The surface this nanobody covers is a largely helical patch on an Activator of Hsp90 ATPase 1 family protein from Eubacterium, where aromatic side chains lie among polar and charged ones. All structures and outcomes here come from prediction rather than measurement, and real binding may differ.

Target sequence: MYNFNIEPSQIKLFMNKLLIENSFDDFELRECTIATKATFSIDGKFNKDWNENENKVFCNWSEIRPLTFEIIKGKQKPLYMKYVFAYSDEKALTFHPNAKACFVNIVFKNDVVTVSTGTAQIEFSMNHDLDQVWDSFVSEFFKALGITEVK

Starting nanobody, numbered sequentially: QVQLVESGGGLVQAGGSLRLSCAASRRGIVIYVVAWFRQAPGKEREFVAKIKWFSGITTYGDSVKGRFTISRDKGKNTVYLQMDSLKPEDTAVYYCAAATRPHLKTPESAFDYWGQGTQVTVSS

Each design is compared with its parent, the best design up to that point.

The first design is R26Y+Y32D+F54P. In CDR1, R26 forms a salt bridge with target E140, while Y32 hydrogen-bonds to target Y87 and rests on F95 and F137. F54 in CDR2 lies against target F95, S136, F137 and E140. The binder is predicted to hold the target far less firmly, and has no reliable placement. Stripping two rings from an aromatic patch is a plausible cause, though the mutations are not separated.

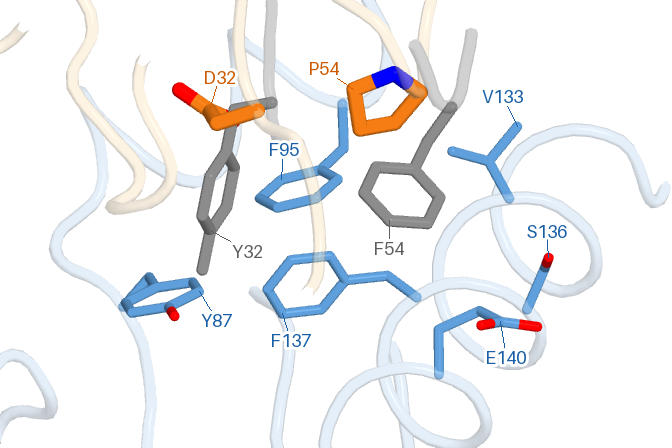
F54P and Y32D near target Y87, F95, F137 and E140, with old side chains gray, new ones orange and target residues blue. Here and below, any dashes link polar atoms that lie close in one sampled model; the text counts only contacts that most of the models share.

In G28Y+K52D+S55N, G28 of CDR1 grazes target A144. In CDR2, K52 leans on target T94, and S55 brushes T94, F95 and V133. Predicted affinity drops sharply, leaving the binding mode uncertain. Larger side chains at 28 and 55 may crowd the loops, or the charge reversal at 52 may be costly.

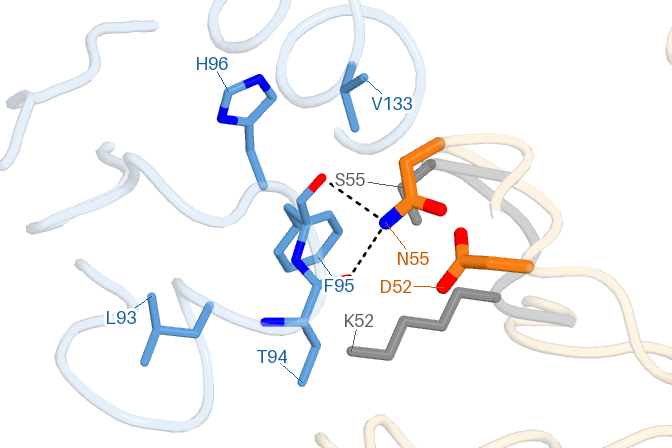
S55N and K52D beside target L93, T94, F95 and V133.

I29L+Y32R+F54L changes I29, a CDR1 residue just reaching target A144, and both rings on target F95 and F137. The computed change in binding is a large decrease, with no dependable complex. Leucine keeps the hydrophobicity of F54 but not its flat face, and arginine brings charge to a nonpolar patch, so lost aromatic packing is again suspected.

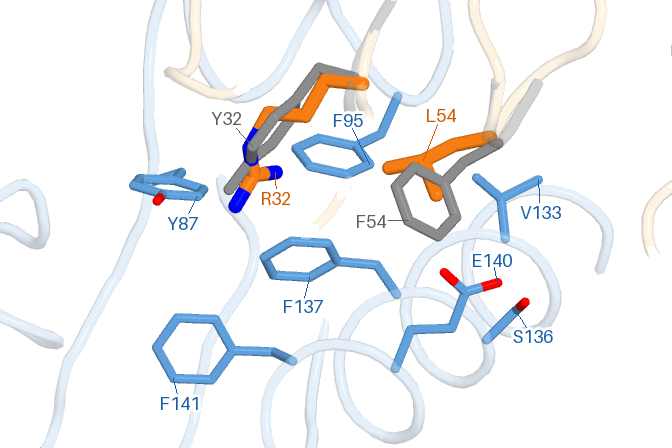
F54L and Y32R, overlaid on the parent's pose, near target Y87, F95, F137 and F141.

G28S+H103Q+L104R alters the glycine near target A144 and two CDR3 residues: H103 makes a backbone hydrogen bond with target T94, and L104 sits against target E90 and L93. The modelled verdict is greatly reduced binding, without a settled orientation. Arginine could in principle pair with E90, but may replace the nonpolar contact poorly. Losing the flexibility of G28 could also matter.

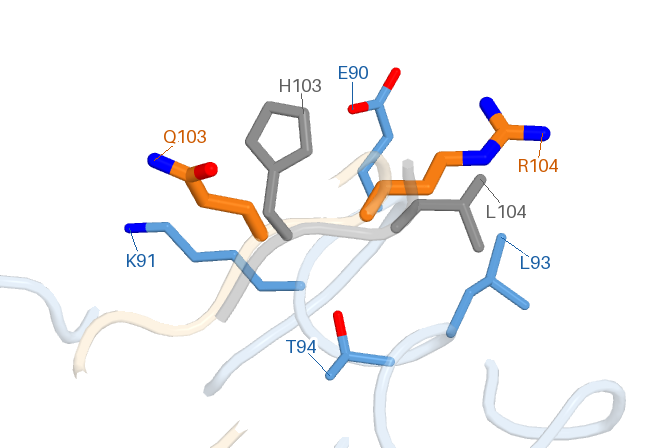
L104R and H103Q, overlaid on the parent's pose, beside target E90, K91, L93 and T94.

V30I adds one carbon to a CDR1 side chain nestled against target F137 and F141. The binder is expected to hold the target more firmly, and this design becomes the parent. I30 meets the same two rings, perhaps more snugly. Elsewhere, binder W53 gains a hydrogen bond to target E140 and S55 settles against V133, while binder F54 leaves target F95 and P102 leaves K91.

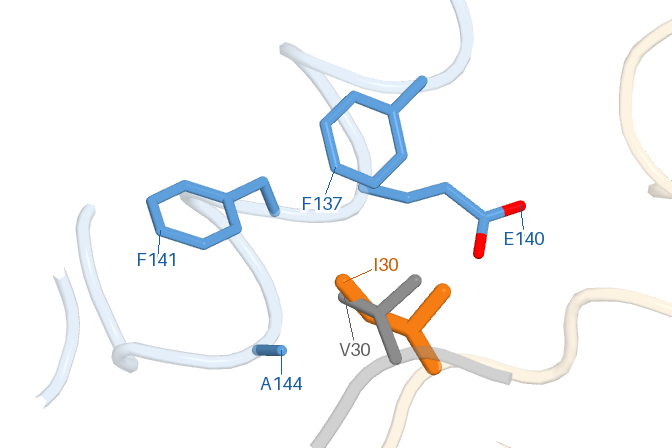
V30I among target F137, E140, F141 and A144.

I30V+S55G+I57K shortens the residue on target F137 and F141 and changes two in CDR2: S55, against target V133, and I57, against target P97. Predicted affinity falls steeply, and the binder cannot be placed with confidence. All three mutations remove or reduce nonpolar or close contact, so any could contribute.

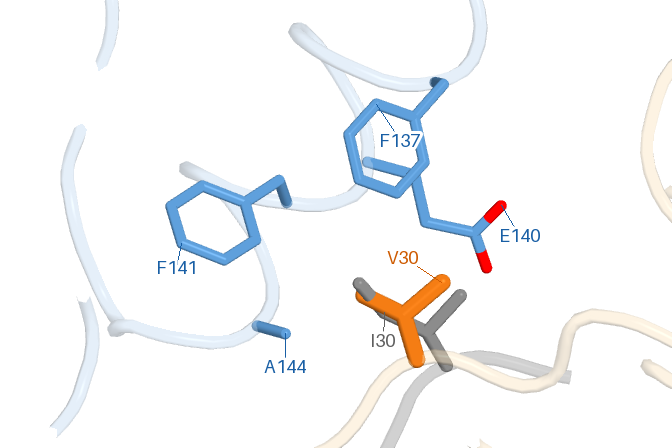
I30V beside target F137, E140, F141 and A144.

I29S+I30V+S55G makes the same changes next to target F137, F141 and V133, and also replaces I29 at the edge of target A144. Computed binding shows a large decrease, again with no trustworthy complex. The shared I30V and S55G are the natural suspects.

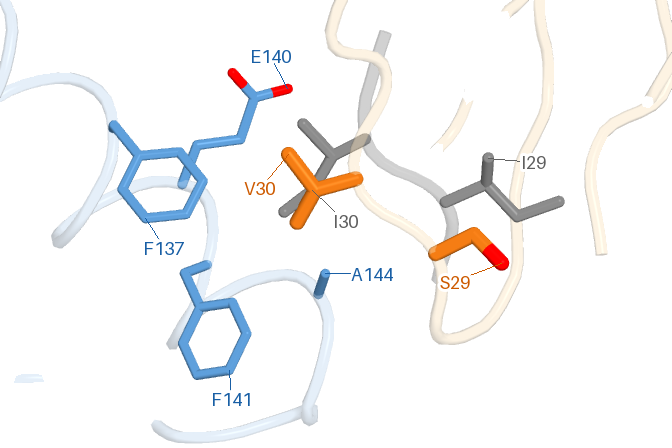
I30V and I29S near target F137, F141 and A144.

S55G alone removes the serine side chain lying on target V133. The predicted verdict is much weaker binding, with the interface undefined. In this parent the one mutation is enough, possibly because the serine steadies CDR2, and it could account for the previous two results.

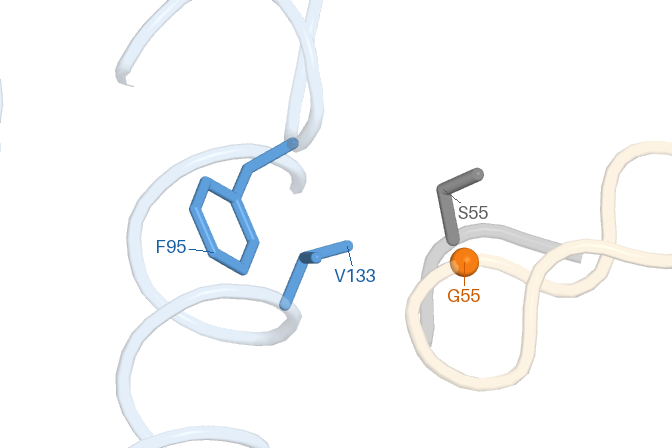
S55G next to target F95 and V133.

K52A+S55G+I57K changes three CDR2 residues: K52 now only skims target L93 and T94, S55 contacts V133, and I57 contacts P97. The binder is predicted to grip the target more firmly, and this design is the new parent. G55 forms a backbone-to-backbone hydrogen bond with target T94, A52 stays just within reach of T94, and K57 has no lasting contact. Binder I30 extends to target E140 and A144, and Y32 hydrogen-bonds to Y87. The Y32–F95, W53–E140 and F54–S136 contacts (binder first) disappear. The effect of glycine at 55 evidently depends on its neighbors. A smaller residue at 52 may let the loop approach T94, but K52A is not tested alone.

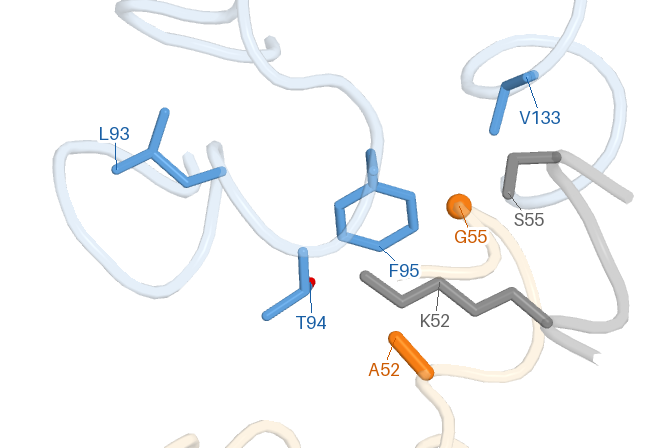
S55G and K52A beside target L93, T94, F95 and V133.

R26Y+I29S+I30V is confined to CDR1, where R26 pairs with target E140, I29 grazes A144, and I30 covers E140, F141 and A144. Predicted affinity goes down. Y26 only brushes E140, S29 still grazes A144, and V30 sits on F137 and F141. Binder F54 regains target S136, but G55 loses its bond to T94. The missing polar links and smaller side chains may together explain the decline.

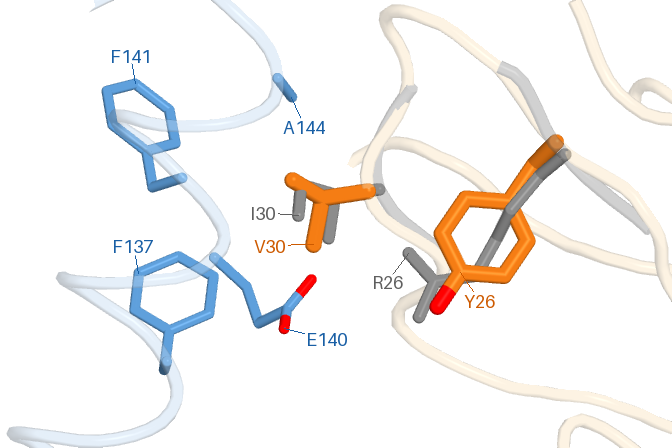
I30V and R26Y near target F137, E140, F141 and A144.

I29S+I30V+K105A trims the two residues by target E140, F141 and A144, along with K105 in CDR3, which has no regular partner on the target. The computed change in binding is a decrease. V30 again moves onto F137 and F141, S29 remains marginal, and A105 makes no steady contact. With the salt bridge retained this time, thinner CDR1 packing is a possible shared cause.

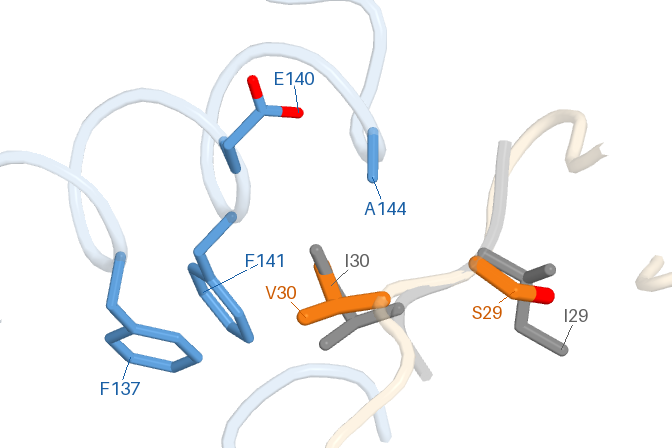
I30V and I29S facing target F137, E140, F141 and A144.

R26Y+F54L+G56H replaces the arginine paired with target E140, the ring on target F95, F137 and E140, and a CDR2 glycine just touching target T94. The modelled verdict is severely reduced binding, with no credible placement. Every replacement of F54 so far has ended this way, which suggests that the ring matters, although other mutations always accompany it.

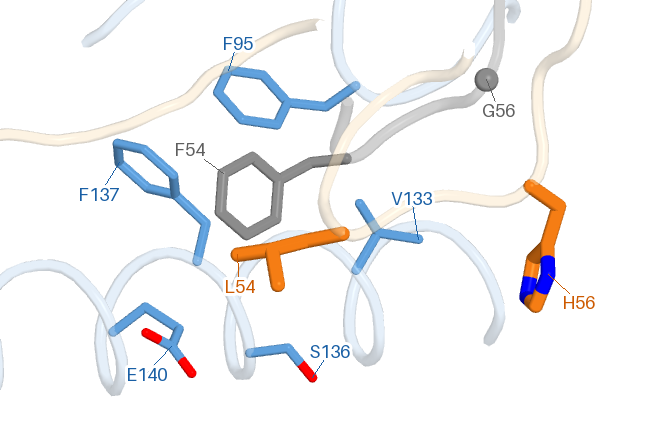
F54L and G56H near target F95, S136, F137 and E140.

R26Y+I30V+P107S changes the same arginine at target E140, the isoleucine on E140, F141 and A144, and a CDR3 proline with no consistent target contact. The binder is expected to hold on more firmly, so this becomes the parent. Neither Y26 nor S107 keeps a steady contact, and V30 rests on target F137 and F141. Binder F54 regains target S136, and G55 loses its bond to T94. These shifts closely match those of R26Y+I29S+I30V, so contacts do not explain the gain. Keeping I29 or freeing the CDR3 backbone from proline might.

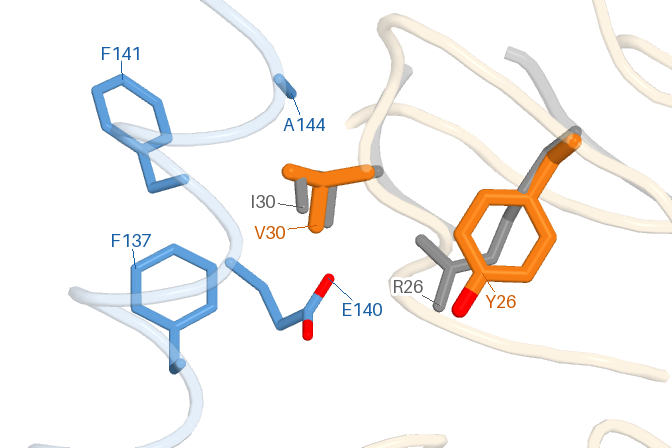
I30V and R26Y alongside target F137, E140, F141 and A144.

In I29S+L104W+T106S, I29 grazes target A144, L104 now lies on target E90 and T94, and T106 in CDR3 has no stable contact. Predicted affinity goes up, and all three mutations carry forward. W104 keeps both partners, S29 and S106 engage no more than their predecessors, and binder A52 closes onto target T94. The broad indole ring may cover this helix better than leucine does, though its contribution is not isolated.

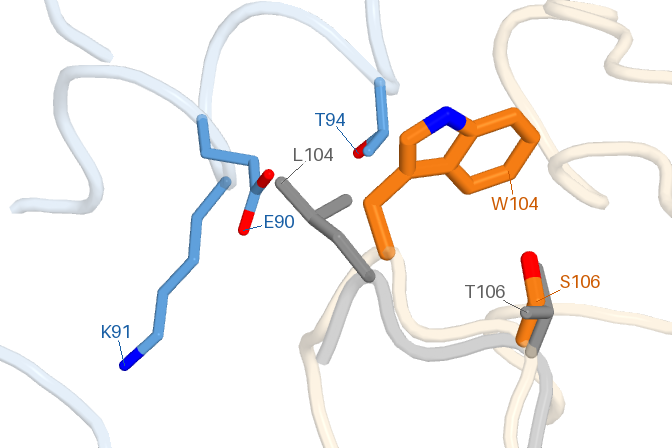
L104W and T106S near target E90, K91 and T94.

Y26R+V30I+G55S restores three earlier residues. In the parent, Y26 is at the fringe of target E140, V30 contacts F137 and F141, and G55 skims T94, F95 and V133. Computed binding shows a large decrease. Yet R26 recovers its salt bridge, I30 adds target E140 and A144, and S55 hydrogen-bonds to the backbone of target L93 and T94 while pressing on T94 and F95. Meanwhile, binder Y32 gives up both its hydrogen bond and its packing with target Y87 in favor of F95, and F54 leaves E140. The new contacts may come at the price of displacing these rings.

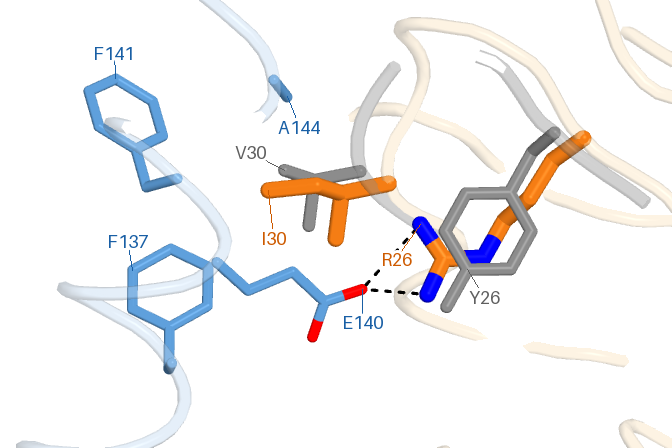
V30I and Y26R near target F137, E140, F141 and A144.

The best design overall is the one produced by I29S+L104W+T106S. It differs from the start by R26Y+I29S+K52A+S55G+I57K+L104W+T106S+P107S, has a confidently modelled interface, and is predicted to bind far better.

Final nanobody: QVQLVESGGGLVQAGGSLRLSCAASYRGSVIYVVAWFRQAPGKEREFVAKIAWFGGKTTYGDSVKGRFTISRDKGKNTVYLQMDSLKPEDTAVYYCAAATRPHWKSSESAFDYWGQGTQVTVSS

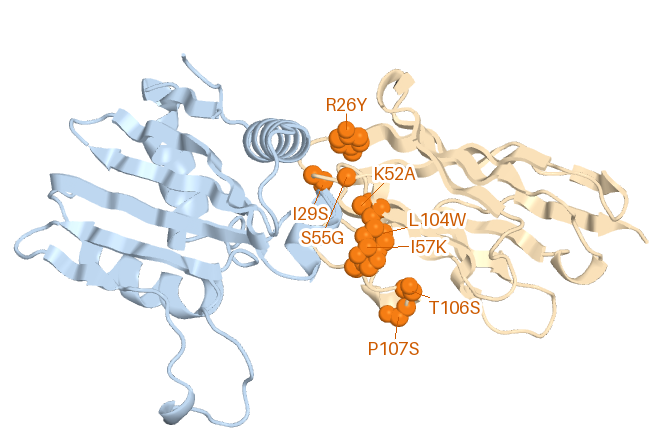
The final complex, with the target pale blue, the binder pale orange and side chains that differ from the start as orange spheres.

On this target, the predictions favor a binder that meets the aromatic patch with rings of its own: Y32 hydrogen-bonded to target Y87 and packed against Y87 and F137, and F54 across target F95, S136, F137 and E140. Position 30 suits a branched hydrophobic residue on target F137 and F141, with the choice of valine or isoleucine depending on context. Near target T94, they favor small residues at 52 and 55, introduced together with K57. In the final CDR3, a large hydrophobic W104 covers target E90 and T94, P102 rests on target D26, Y87 and K91, and R101 forms a salt bridge with target D26.

The predictions argue against giving up the rings at 32 and 54, or placing aspartate at 52 or arginine at 104, although each was tested only alongside other mutations. They also caution against introducing glycine at 55 by itself. The salt bridge from position 26 to target E140 appears dispensable, and extra polar contacts seem a poor trade if Y32 loses its hold on target Y87.